Side-chain swaps in a minibinder against a bacterial ABM domain protein

A proline, the first of two side by side in an exposed loop, is the most distinctive residue of this site. The site belongs to a bacterial ABM domain-containing protein and also takes in parts of its helices and strands.

Target sequence: MLTVVAKLSAKPGRGDELAAILAEQVAAVVKAEPDCLVYRLHRSKKNPDLFLFYEQYRSDAAFDAHRKGPHLAAFRERRDPLVAGPPEVEFYLSSTD

Starting binder, 79 residues: GERPLTPEERREYAEWLATLLPVYGGDVEEYLRRKARELGRRPTVEEAARLIMEFFRRQFPGYPFASSAPEIMAEVLRQ

Predicted starting complex, target first:
């Protein structure tokens, strides 16, 4: 099982617009990717333009399929104008059951 | 003034750059094809890595990509 934490920033003041697009992306991923076991979007309490994805995948192959998948690609054109930078991603292995 | 990445930081940075390619894959491919036409030949891996980082810097103006990012991207592409 692979855990992924991804941070994504909206351009200043564009957080609400980005939030709407990312909510659609989450719904699409959850519906279409059964090996993406957790895909949850969070908004920073302090910075409304900062988002965190908490993600869990059954395997490295499931994550590879997710990042190459059409569901991320489908949102790229709407999402990219709203973001201040690329996602900052960290990978974790479960250390407890 | 940016300090060099440690070997561990460099590996993590490479993993991060590798995650960006499929997210932007179609647009990156189009950019590379246009640049290859301008060159009149296929870019080397090192040239392609620099062009990919140019693409990301255009997409994210002001974002502080590491100065070693093109070299690290070349390593990603060789895998």
């Amino acid at each position: 099982m692979l855990t992924v934490v991804a941070k994504l920033s909206a351009k200043p003041g564009r957080g609400d617009e980005l939030a709407a697009i990312l909510a659609e992306q989450v719904a699409a991923v959850v519906k279409a990717e059964p090996d993406c076991l957790v895909y949850r979007l969070h908004r920073s309490k302090k910075n409304p333009d900062l988002f965190l994805f908490y993600e869990q995948y059954r395997s490295d192959a499931a994550f590879d399929a997710h990042r190459k998948g059409p569901h991320l690609a489908a949102f790229r054109e709407r999402r990219d104008p709203l973001v201040a930078g690329p996602p900052e991603v960290e990978f974790y292995l479960s250390s407890t059951d | 003034g940016e300090r060099p990445l440690t070997p561990e930081e460099r590996r993590e940075y490479a993993e991060w750059l590798a995650t960006l390619l499929p997210v932007y894959g179609g647009d990156v491919e189009e950019y590379l094809r246009r640049k290859a036409r301008e060159l009149g030949r296929r870019p080397t891996v090192e040239e392609a890595a620099r062009l990919i980082m140019e693409f990301f810097r255009r997409q994210f103006p002001g974002y502080p990509f590491a100065s070693s990012a093109p070299e690290i991207m070349a390593e990603v592409l060789r895998q």

All structures and binding effects here were computed rather than measured, so they may be mistaken. Each variant was built from and compared with the parent sequence, meaning the best design up to that point. The first parent was the starting binder, which could not be placed on the target with confidence.

1. The L20K and Q59E swaps together scored below the parent sequence. They put a positive charge in place of a hydrophobic side chain in the binder's first helix and added a negative charge to its second. Neither design had a reliable pose, so contacts could not explain the drop.

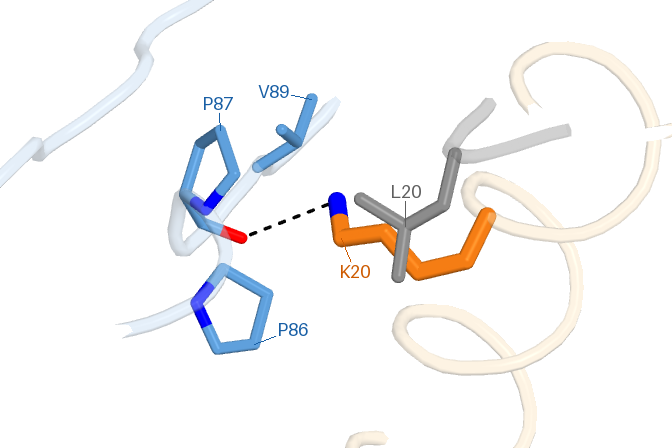
L20K near target P86, P87 and V89, with the old side chain gray, the new one orange and target residues blue. In every panel, a dashed line is a polar contact in that particular model; some don't hold up in repeat predictions, and the text doesn't count them.

2. W16F was predicted to impair binding. This first-helix position stayed aromatic but lost some ring surface and the indole's hydrogen-bond donor. The binder's placement remained uncertain, leaving it unclear which loss mattered.

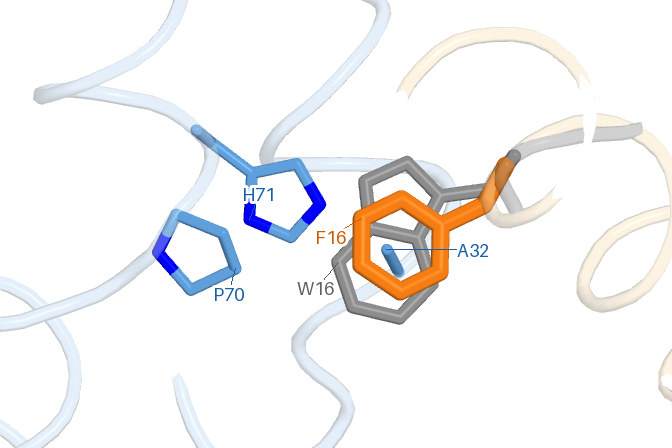
W16F with target A32, P70 and H71, the old binder overlaid on the new pose.

3. E15F scored about level with the parent sequence. Where the first-helix glutamate had no assignable partner, the new phenylalanine packed against target F91. Two aromatic rings are a reasonable match, but this contact brought no clear gain, and the swap was not kept.

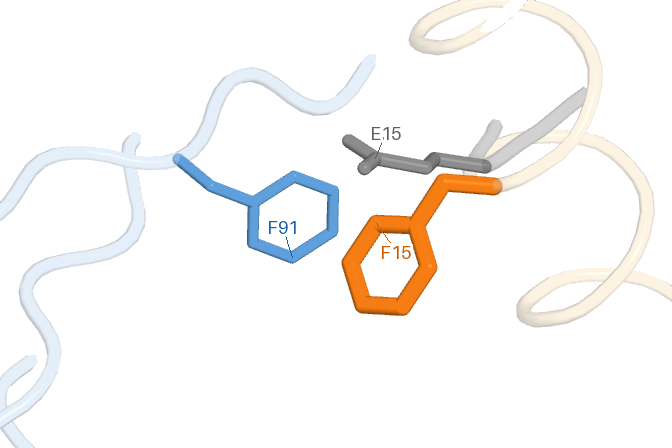
E15F beside target F91.

4. Combining Q59E with F65H was predicted to weaken binding. The second helix again gained an acid, while a loop phenylalanine became a smaller, more polar ring. With no dependable pose before or after, neither swap could be singled out.

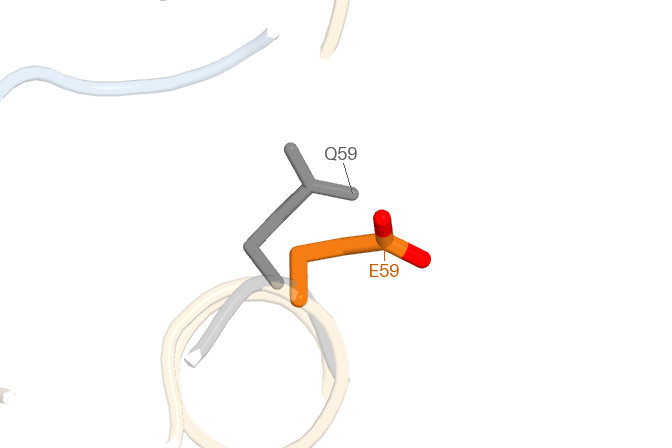
Q59E, with the old binder overlaid on the new pose and no target residue near enough to draw.

5. On its own, Q59D scored below the parent sequence, and its pose was also uncertain. All the variants with an acid at binder position 59 had lost ground, which suggested that negative charge was unwelcome there.

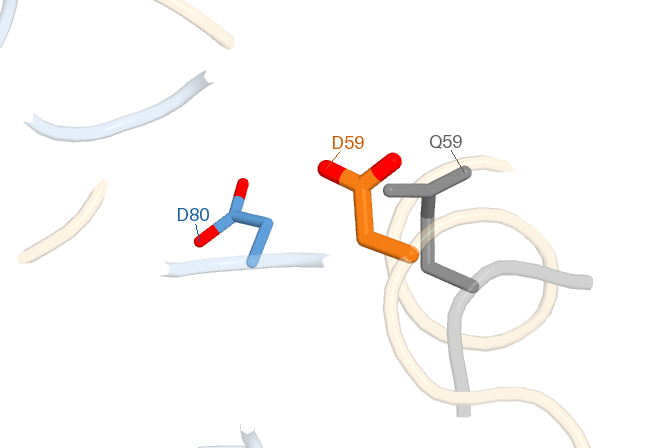
Q59D near target D80.

6. F65L left predicted binding essentially unchanged and was set aside. The loop leucine made no lasting contact with the target, and the original phenylalanine had no reliable placement for comparison. At this stage, a hydrophobic side chain without a ring seemed to serve about as well.

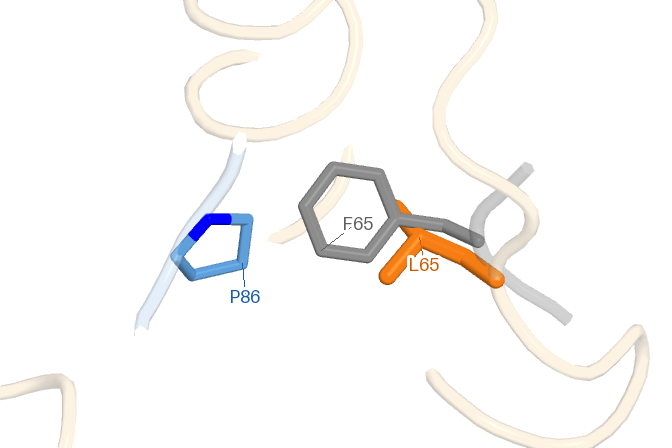
F65L near target P86.

7. The variant with L20F, V23S and Y24R scored much the same as the parent sequence. These first-helix swaps added a ring, a small hydroxyl side chain and a positive charge, respectively. The pose stayed unresolved, so the tie said little about any one of them.

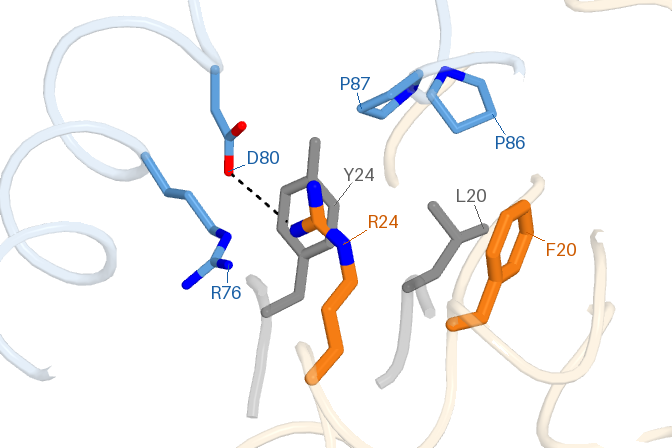
Y24R and L20F with target R76, D80, P86 and P87.

8. Predicted binding fell with F60I. A flat ring in the binder's loop gave way to a branched aliphatic side chain. Shape or size may have mattered beyond hydrophobicity, though there were no trustworthy contacts to confirm it.

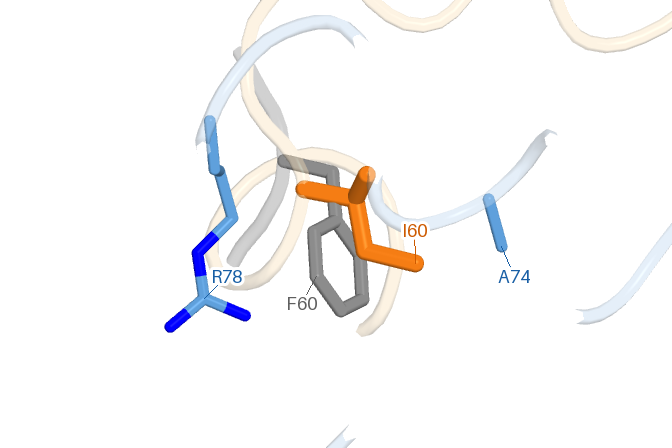
F60I with target A74 and R78, the old binder overlaid on the new pose.

9. A18D paired with Y63I scored below the parent sequence. One swap added an acid to the first helix, and the other removed an aromatic ring and its hydroxyl from the loop. Without a settled pose, the cause remained open.

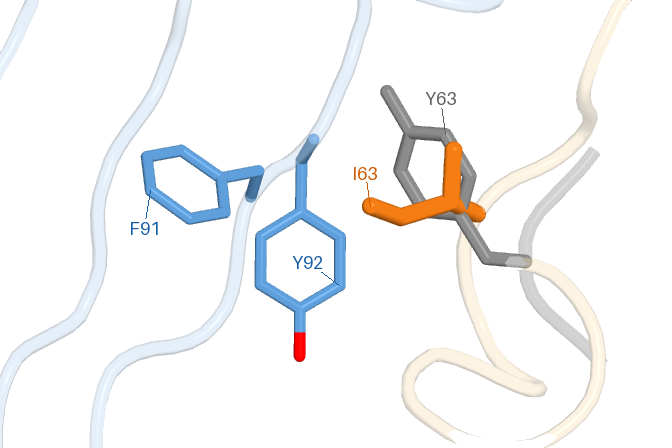
Y63I with target F91 and Y92, the old binder overlaid on the new pose.

10. D27W, Q59K and F60T together were predicted to impair binding. A first-helix acid became a bulky aromatic, position 59 turned positive, and the loop again lost its ring at 60. That last change echoed variant 8, but three swaps and an uncertain pose allowed no firm attribution.

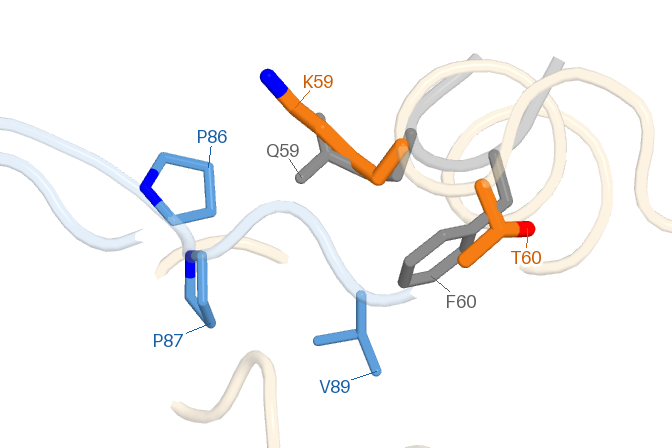
F60T and Q59K with target P86, P87 and V89, the old binder overlaid on the new pose.

11. P22Y with Q59R scored far above the parent sequence and became the new parent. The binder now had a confident pose. Its Y22, in the first helix, packed against target F63, R67 and F91 and made a backbone hydrogen bond to R67. A tyrosine offers those side chains a broad surface, and removing proline may also have relaxed the helix. Binder R59 packed against target D80 and formed a salt bridge with it, despite lying near the like-charged target R76. D80 could explain why acids at 59 had fared poorly, although lysine had not rescued variant 10. Neither swap was tested alone, so the credit belonged to the pair.

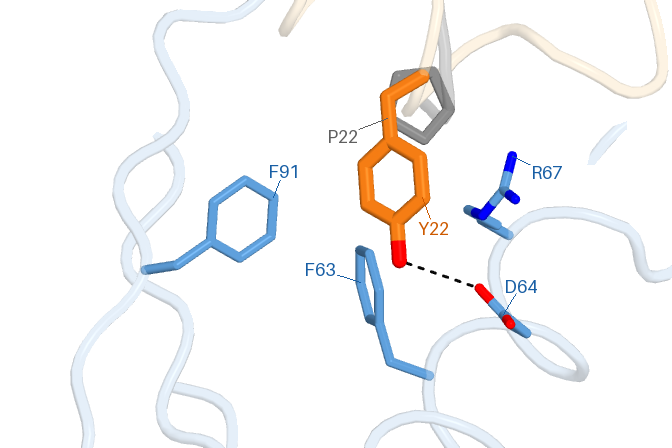
P22Y with target F63, D64, R67 and F91, the old binder overlaid on the new pose.

12. Adding L20F and V23M was predicted to impair binding. Binder L20 had rested on target P86, and the phenylalanine reached P87 as well. Binder V23 had packed against target V89, whereas the methionine met F63 instead, and binder Y22 gained a hydrogen bond to target R67. The new contacts did not add up to a gain, perhaps because the larger side chains fitted the surface less well.

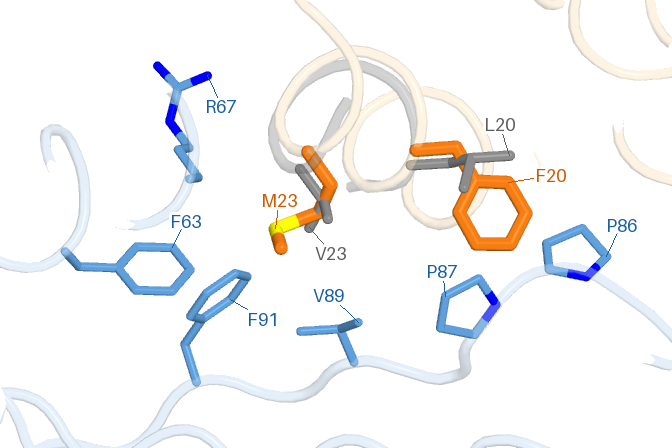
V23M and L20F with target F63, R67, P86, P87, V89 and F91.

13. The combination of V23I, D27N and F60H scored far below the parent sequence, and the confident pose was lost. In the parent, binder V23 had touched target V89, D27 had formed a salt bridge with target R76, and F60 had lain across target D80, V83, G85 and P86. The swaps enlarged the first, neutralized the second and made the third more polar. Any of these could have unseated the binder.

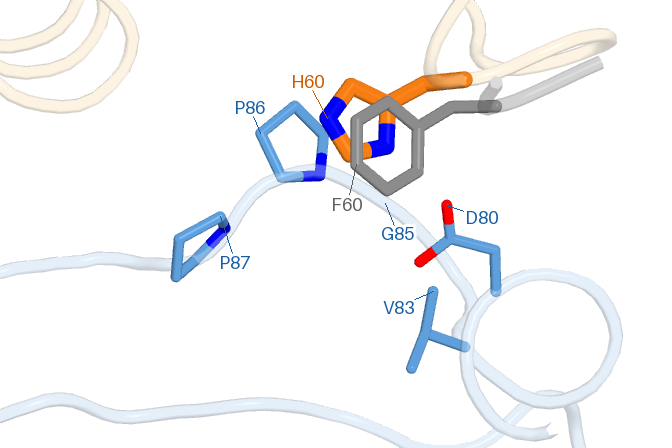
F60H with target D80, V83, G85, P86 and P87.

14. D27E was predicted to improve binding and was carried forward. The glutamate kept the aspartate's salt bridge to target R76 and added packing against A73. Its extra methylene probably gave it a better reach from the first helix to the target's helix, enough to outweigh the nearby negative charge of target E77.

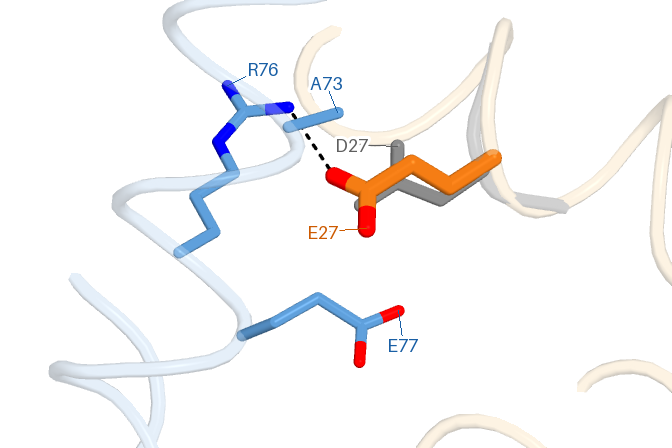
D27E with target A73, R76 and E77.

15. G25A, E38K and P61A together scored above the parent sequence, and all three were kept. Before and after, binder position 25 only grazed target R67, loop position 61 only brushed target K11, and position 38 had no persistent target partner. The contacts therefore did not explain the gain. Alanine favors a helix more than glycine does, so a steadier first helix was one possibility.

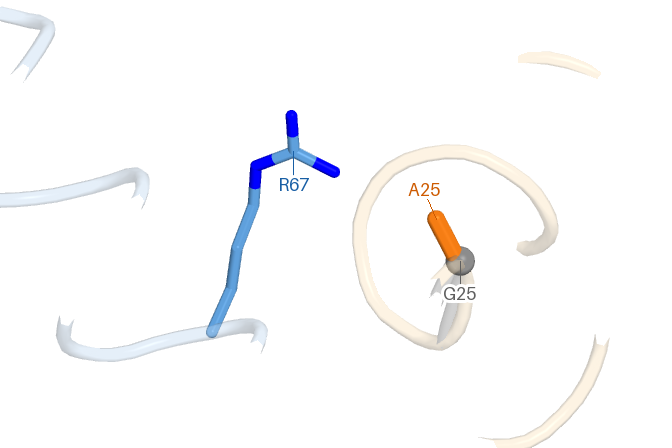
G25A beside target R67.

16. L20F alone was predicted to impair binding severely, and the parent sequence stood. As in variant 12, the ring touched target P86 and P87, where the leucine had touched only P86. The wider contact did not account for the loss. The bulkier ring may have disturbed the fit of an established interface, a cost that could have gone unseen in the poorly placed variant 7.

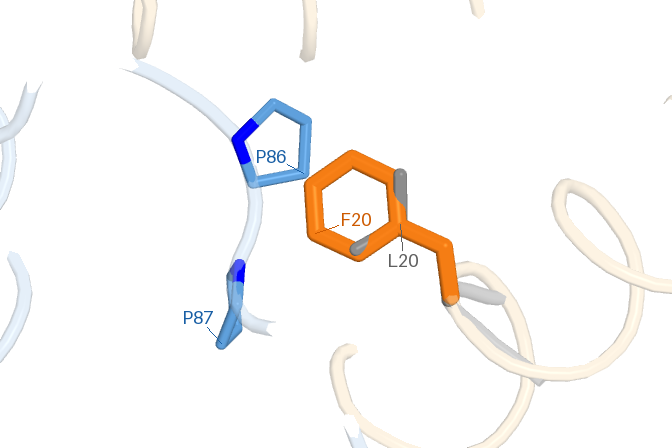
L20F with target P86 and P87.

The best design was variant 15, which carried P22Y, G25A, D27E, E38K, Q59R and P61A. It scored far above the starting binder and had a confidently predicted interface.

Final sequence: GERPLTPEERREYAEWLATLLYVYAGEVEEYLRRKARKLGRRPTVEEAARLIMEFFRRRFAGYPFASSAPEIMAEVLRQ

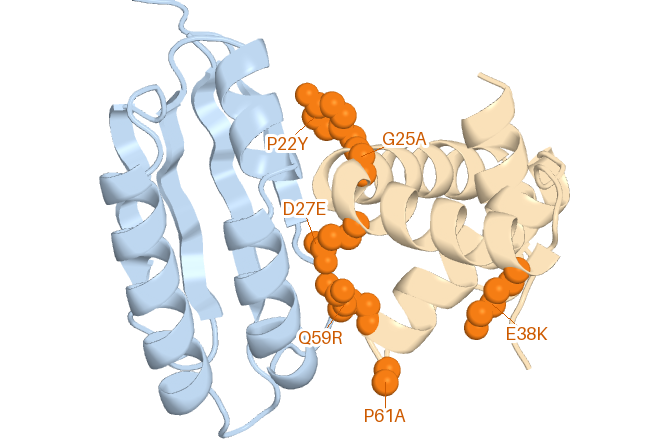
The final complex, with the target pale blue, the binder pale orange and side chains that differ from the start as orange spheres.

The predictions favored a hydrophobic cover for the target's proline loop. Binder W16, L20, F60, Y63 and F65 all packed against target P86, with F60 also spanning D80, V83, G85 and P87. Leucine was preferred to phenylalanine at 20, and every variant that replaced W16, F60 or Y63 scored lower, though often with other swaps present or an uncertain pose. Along the first helix, the best design set a tyrosine at 22 against target F63, R67 and F91, and a compact valine at 23 against V89, with a backbone hydrogen bond to R76. Binder Y24 packed against target R76 and P87 and hydrogen-bonded to D80.

Around this core, the predictions favored complementary charges: glutamate at binder position 27 for target R76, and arginine at 59 for target D80. They argued against acids at 59, against giving up the phenylalanine at 60, and against extra bulk at 20 and, less certainly, at 23, even when a larger side chain touched more of the target.